Side-chain requirements of a nanobody against glycine cleavage system H protein

The starting design is a 120-residue nanobody that sits against a bacterial glycine cleavage system H protein, meeting its strands and nearby loops with all three complementarity-determining regions (CDRs). All structures and effects described here are computed, and none has been confirmed by experiment.

Target sequence: MKFSNTHEWVEDQNGTAIVGITNFGRMHLGDIINIKLPNKGTKVKANEEVAVIESNKAAVDAHSPISGDIIDVNEELNKNIDLINTSPEEKGWLFKVKMNNLEELNSLMSLEEYEKKVSK

Starting nanobody sequence: DVQLVESGGGLVQPGGSLRLSCAASGDIASAPRMGWYRQAPGKQRELVATITYFGRTDYADSVKGRFTISRDNAKNTVYLQMNSLRPEDTAVYYCNAFRVSLGGDIPEYWGQGTLVTVSS

Predicted complex (target, then binder):
Amino acid sequence: MKFSNTHEWVEDQNGTAIVGITNFGRMHLGDIINIKLPNKGTKVKANEEVAVIESNKAAVDAHSPISGDIIDVNEELNKNIDLINTSPEEKGWLFKVKMNNLEELNSLMSLEEYEKKVSK
Amino acid sequence: DVQLVESGGGLVQPGGSLRLSCAASGDIASAPRMGWYRQAPGKQRELVATITYFGRTDYADSVKGRFTISRDNAKNTVYLQMNSLRPEDTAVYYCNAFRVSLGGDIPEYWGQGTLVTVSS
């Protein structure tokens, strides 16, 4: 699992990146009540804003840490948004990207690097 | 790439009504938060109203009950309906948008402004 500066996590599954928000990012947002997911087939660049998340405190962007094509979105969030609140790093995944530049993973933080960043 | 274009300003008599429009293009059309600010001659820019991508609104006390912000995401347009206009509402009205990152960055985007003059 890799991590962005904007609190997205990335799990590489054979060239497909699964992307969500970290538990740290979710906790700082508060209770998430709405999401706008990207459309399947959208082409995205690393660090591009691709989703909008609304909590009880704020509305913010979620980014794709990775360039590629959006090939799947978590449609269960439209029916049960609370999956992001209770399982942000597993069942609360947001979208999947077919990566077109695997080297971008090397620019992302490891878990250890990310934990150091957020503990400051 | 990113444009916010205001329209609908003009001269109106006290007690009249005016509707401002803000057309958004490019990536800013999906911004988590958009709004209207105004600046009277010799005064600081002040908040008028904000709206999230999901339709949650907030208003300055000075305009509550008289002004209504709305957002049409299909048309990428934000509106400000201004009723019961007063001479003190005379200002340049600016549309703005915020791209809001969990990492703390809040890039702001501004239109060029549209002049509203409320005078007999």

Residues are numbered sequentially along each chain, not by an antibody scheme. The nanobody's CDR1 rests against the target's strand residues Val52 and Ala59 to Asp61. CDR2 covers Asn34 to Lys36 and engages Glu54, while CDR3 runs alongside Val60 and Asp61 and reaches toward the helix bearing Leu29. Each mutant carries one nanobody substitution and is compared with the working design, the best obtained up to that point.

The first mutant, R99N, replaces a CDR3 arginine that lies against the target's Glu49 and forms a salt bridge with Asp61. This variant should bind far less tightly than the working design, and no reliable binding arrangement emerges for it. Asparagine is short and neutral, so it probably can neither reach nor compensate these acidic side chains.

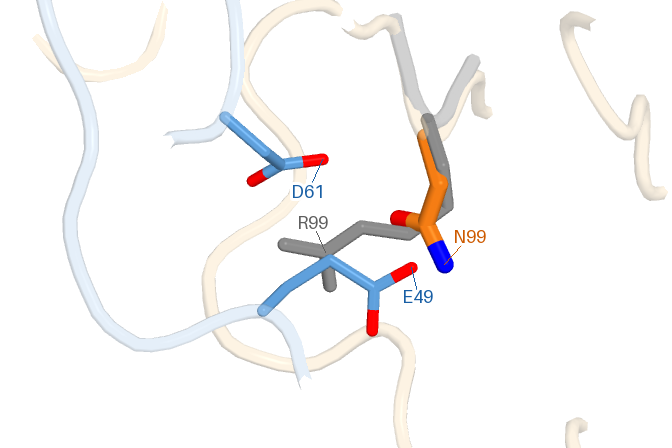
R99N beside the target's Glu49 and Asp61, with the old side chain in gray, the new one in orange and target residues in blue. In every panel, a dashed line is a polar contact in that particular model; the text follows the consensus of the predictions, so the two can differ.

V100L alters the adjacent valine, which touches the target's Val60 and hydrogen-bonds to Asp61 through the backbone. Taken on its own, it appears in the prediction to disfavor binding. Leucine keeps these interactions, and the nanobody's Ser101 gains contact with the target's Thr6, so the contacts do not explain the decline.

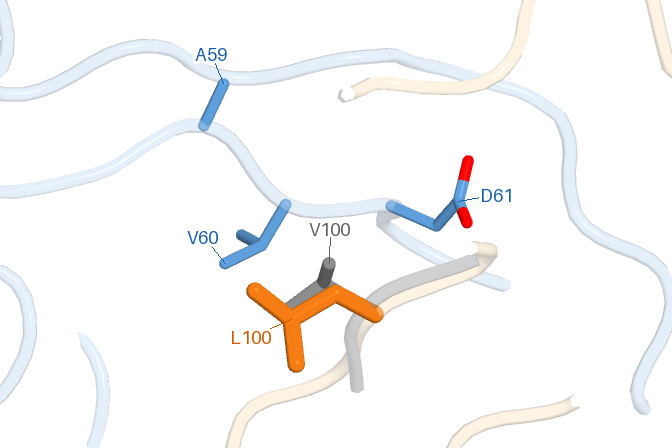
V100L with target residues Ala59, Val60 and Asp61.

R99M returns to the arginine that pairs with the target's Asp61 next to Glu49. It is predicted to reduce affinity severely, and the complex can no longer be modelled with confidence. Methionine offers much of arginine's length without its charge, and its failure alongside asparagine suggests that the charge matters.

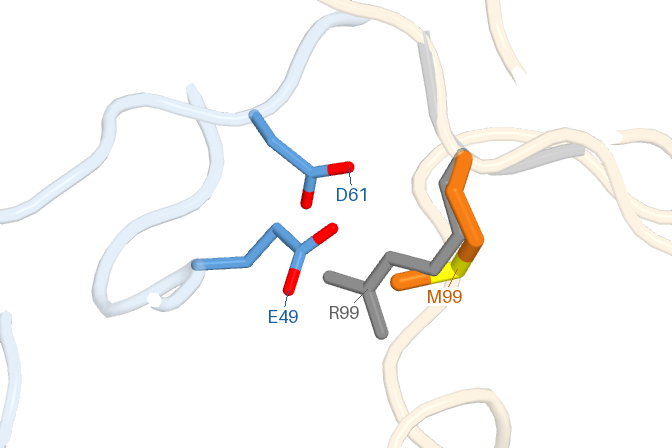
R99M with target residues Glu49 and Asp61.

In F54L, the nanobody gives up a CDR2 phenylalanine that spans the target's Asn34, Ile35, Lys36, Val52 and Glu54. Its predicted grip is greatly loosened, and its placement becomes uncertain. Leucine remains hydrophobic but presumably cannot cover this stretch of strands as a flat ring does.

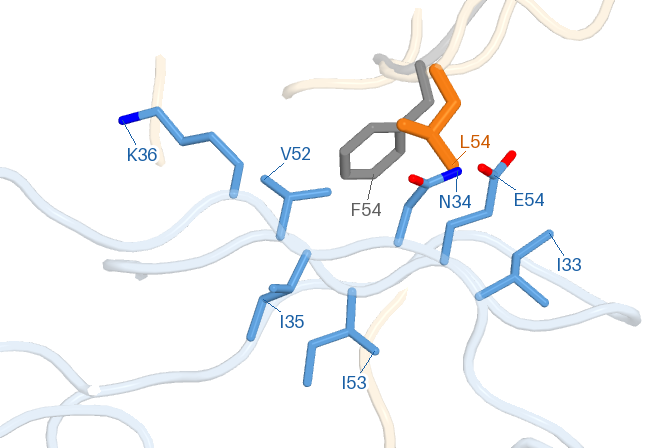
F54L, overlaid on the earlier design's pose, with target residues including Asn34, Ile35, Lys36, Val52 and Glu54.

Consider next P32K, at a CDR1 proline nestled against the target's Val52, Ala59, Val60 and Asp61. The substitution is expected to hurt binding badly, and it yields no dependable model of the complex. A long, flexible lysine is probably ill suited to this close, largely nonpolar contact, despite the acid nearby.

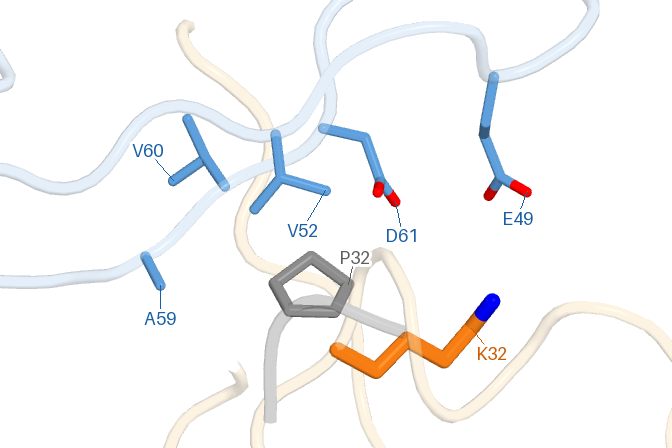
P32K with target residues Glu49, Val52, Ala59, Val60 and Asp61.

T52R replaces a CDR2 threonine that hydrogen-bonds to the target's Glu54 and touches Ala59. The variant should bind less tightly than the working design. Arginine forms a salt bridge with Glu54, hydrogen-bonds to the backbone of Ser55 and Lys57, and touches Ala58 and Ala59, while the nanobody's Tyr53 gains the target's Val52. However, the nanobody's Arg56 stops lying against Glu54, so the two arginines may compete for one site.

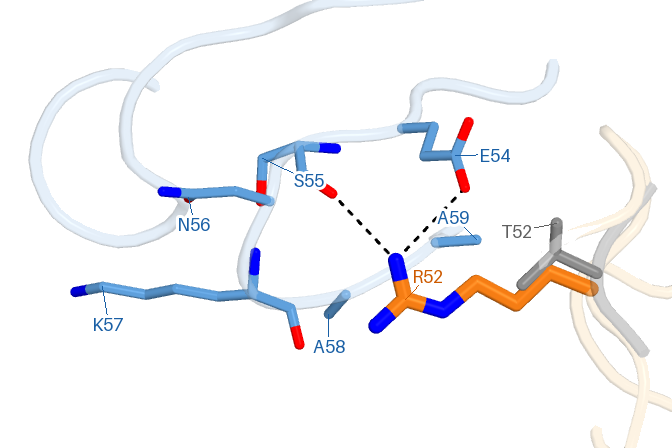
T52R with the target segment from Glu54 to Ala59.

L102E changes a CDR3 leucine in contact with the target's His7, Gly25 and Leu29. By itself, it appears to weaken the modelled binding. Glutamate keeps His7 and Leu29 and exchanges Gly25 for His28, while the nanobody's Ser101 meets Thr6. The likely cost is that of placing a charge against a partly hydrophobic surface.

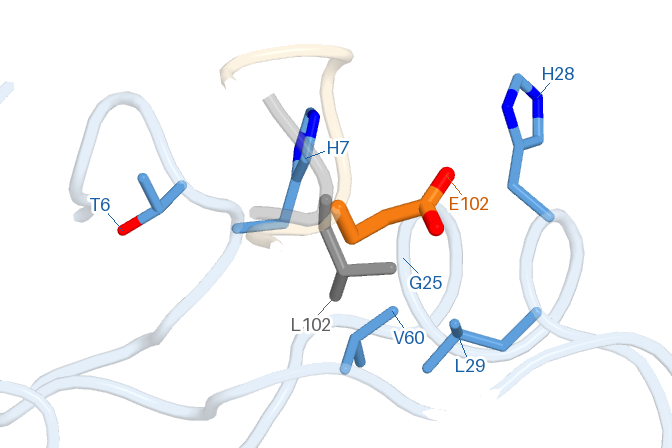
L102E with target residues including His7, Gly25, His28 and Leu29.

R56E reverses the charge of the CDR2 arginine that rests on the target's Glu54 and forms a salt bridge with it. For the complex, this is computed to be an affinity-reducing change. The new glutamate sits close to Glu54, presumably turning attraction into repulsion.

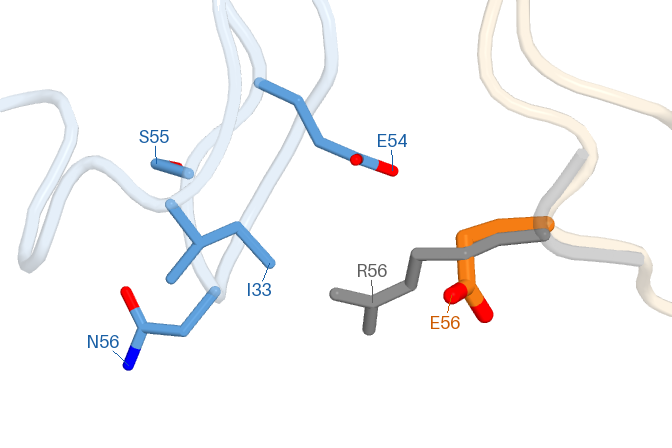
R56E with target residues Ile33, Glu54, Ser55 and Asn56.

The nanobody is next altered by T57P, at a CDR2 threonine with no consistent target contact. Its predicted grip is tightened, and the mutant becomes the working design. Proline makes no consistent contact either. It may stiffen the backbone beside Arg56, although the contacts themselves offer no explanation.

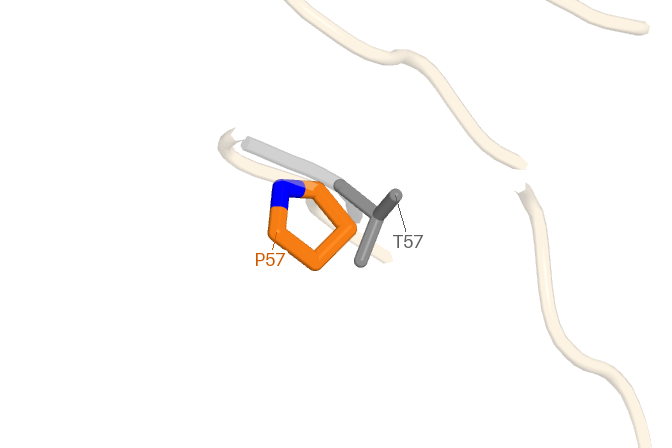
T57P, with no target residue near enough to be drawn.

G103A concerns a CDR3 glycine that only grazes the target's Asn5, Thr6 and His7. It leaves predicted binding about the same and is not carried forward. Alanine and the neighboring Ser101 both settle against Thr6, and the nanobody's Leu102 adds the target's Ile21 and Val60, but these contacts bring no clear benefit here.

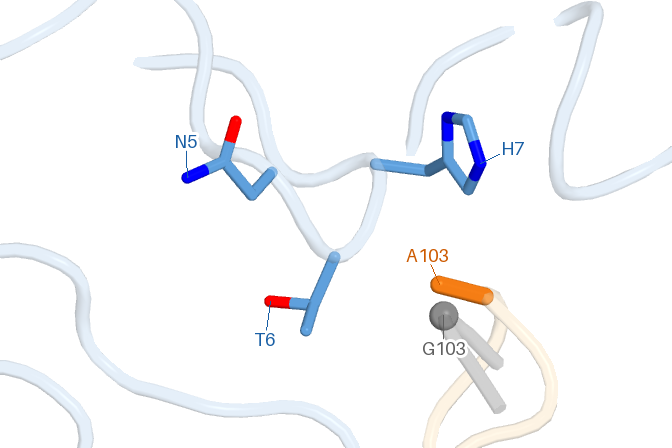
G103A with target residues Asn5, Thr6 and His7.

Y53E replaces the CDR2 tyrosine that lies against the target's Lys36. This variant should bind much more weakly than the working design, and its position on the target is unresolved. Although glutamate could in principle pair with lysine, the ring's contact with the lysine side chain seems to be worth more.

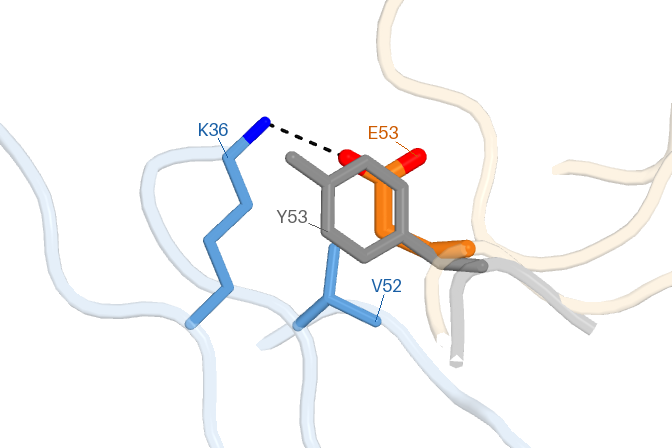
Y53E with target residues Lys36 and Val52.

P32M revisits the proline seated on the target's Val52 and Ala59 to Asp61. On its own, it appears strongly unfavorable to predicted binding, giving no trustworthy arrangement of the two proteins. Since methionine is uncharged, the difficulty shared with lysine is more plausibly length or the loss of proline's backbone constraint.

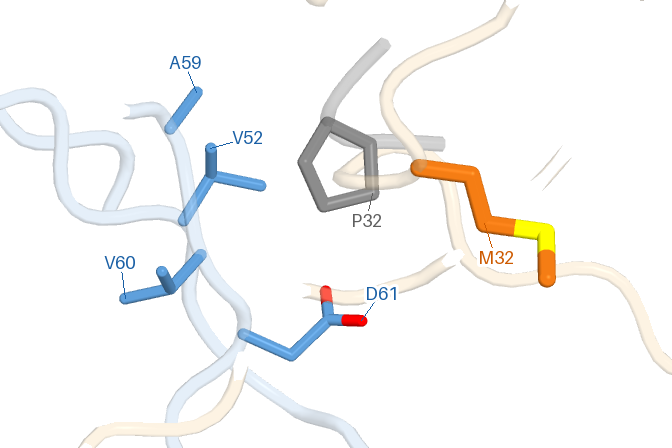
P32M with target residues Val52, Ala59, Val60 and Asp61.

P32K is then repeated at the same proline, now in the design carrying T57P. It is again predicted to cause a large loss of affinity, with no settled placement. The improvement in CDR2 evidently does not relax the requirement in CDR1.

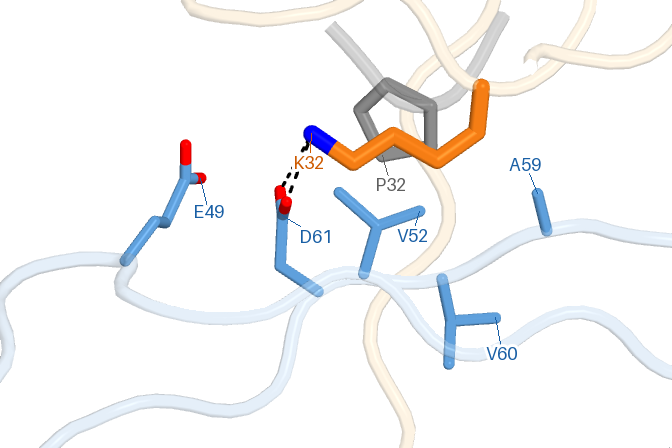
P32K in the T57P background, with target residues Glu49, Val52, Ala59, Val60 and Asp61.

F54V replaces the ring that covers the target's Asn34 to Lys36, Val52 and Glu54. The nanobody's computed hold is sharply weakened, and the complex is again poorly defined. Valine is smaller still than leucine, supporting the inference that this site needs a broad surface and not just hydrophobicity.

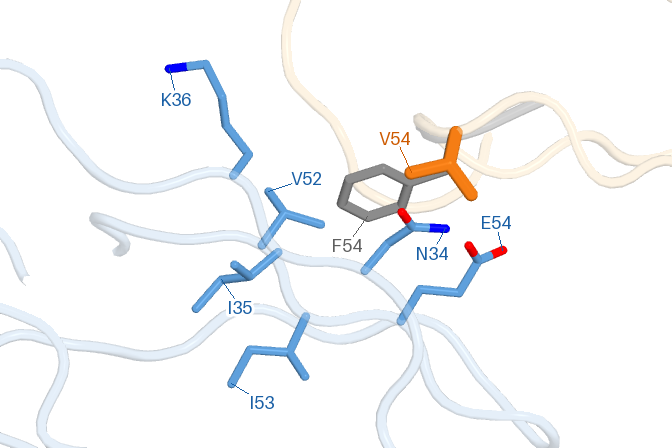
F54V, overlaid on the earlier design's pose, with target residues including Asn34, Ile35, Lys36, Val52 and Glu54.

With V100E, attention returns to the valine that touches the target's Val60 and bonds to Asp61 through the backbone. The substitution is predicted to help binding and joins T57P in the working design. Glutamate retains the Val60 contact and the backbone-to-backbone hydrogen bond with Asp61, but loses the other hydrogen bond to that residue. The contacts do not account for the gain, which is unexpected so near an acidic residue.

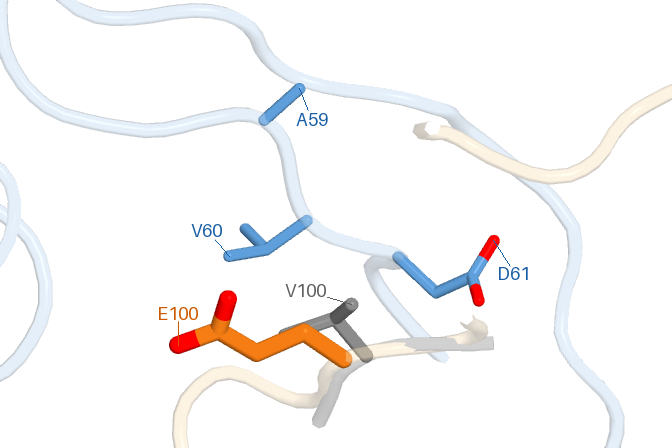
V100E with target residues Ala59, Val60 and Asp61.

G103A is now made in this background, at the glycine that skims the target's Asn5 to His7. The variant should bind more tightly than the working design, and it is retained. Alanine and Ser101 again contact the target's Thr6, and the nanobody's Arg56 regains a salt bridge with Glu54 that had lapsed. Given the earlier neutral result, the value of the added methyl group seems to depend on context, perhaps on Glu100 in the same loop.

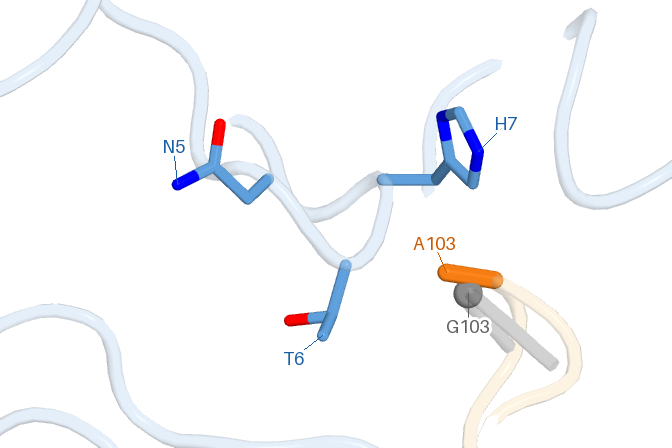
G103A in the design carrying T57P and V100E, with target residues Asn5, Thr6 and His7.

E108N removes a charge from a CDR3 position that has no regular contact with the target. In isolation, it appears to disfavor binding in the model. Asparagine likewise stays out of steady contact, but the salt bridge from the nanobody's Arg56 to the target's Glu54 disappears. Any effect is probably indirect, perhaps through loop shape.

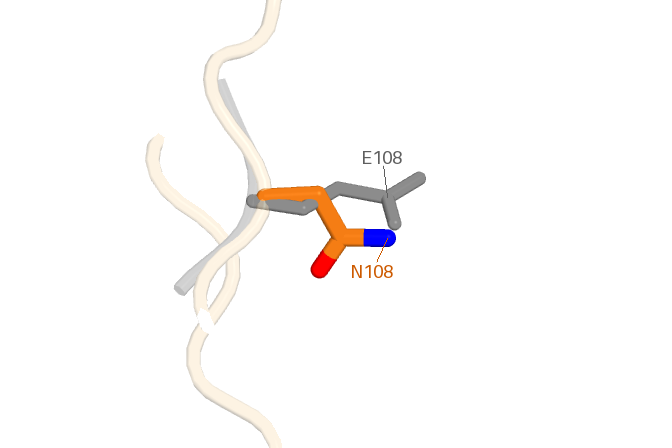
E108N, with no target residue within drawing range.

E100Y replaces the glutamate that touches the target's Val60 and shares a backbone hydrogen bond with Asp61. It is computed to lower affinity greatly. Tyrosine preserves both interactions, so lost contacts are not the explanation. Together with leucine, it suggests that bulky hydrophobic side chains suit this position poorly.

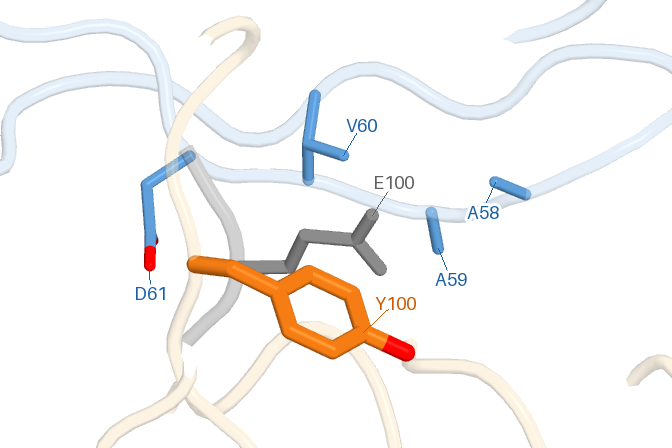
E100Y with the target segment from Ala58 to Asp61.

Finally, S30T alters a CDR1 serine that brushes the target's Val52. The predicted grip stays about as it was, and the substitution is not kept. Threonine makes only glancing contact with Lys36 and Val52, as befits a peripheral position. The salt bridge between the nanobody's Arg56 and the target's Glu54 is lost here too, so its absence alone may not explain the E108N result.

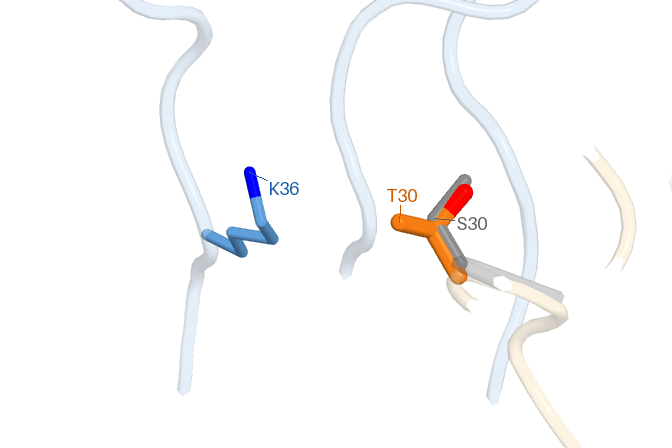
S30T with target residue Lys36.

The best design overall carries T57P, V100E and G103A. It is predicted to bind far better than the starting design, with a confidently modelled interface.

Final nanobody sequence: DVQLVESGGGLVQPGGSLRLSCAASGDIASAPRMGWYRQAPGKQRELVATITYFGRPDYADSVKGRFTISRDNAKNTVYLQMNSLRPEDTAVYYCNAFRESLAGDIPEYWGQGTLVTVSS

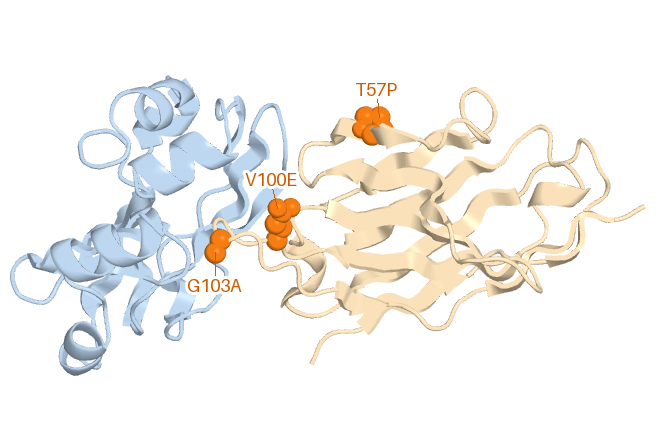
The final complex, with the target in pale blue, the nanobody in pale orange and side chains that differ from the start as orange spheres.

The predictions favor a binder that keeps Pro32 against the target's Val52 and Ala59 to Asp61, the aromatic Tyr53 and Phe54 over the strands around Lys36, and a positive Arg99 facing Glu49 and Asp61. The target's Glu54 is best served by a small, polar Thr52 together with Arg56, and the surface around His7 and Leu29 by a hydrophobic Leu102. Around this core they favor proline at 57, glutamate at 100 and, in that setting, alanine at 103, with Glu108 retained. They disfavor long side chains at 32, arginine at 52, smaller aliphatic residues at 54, neutral replacements at 99, bulky hydrophobic residues at 100, and acids at 53, 56 or 102.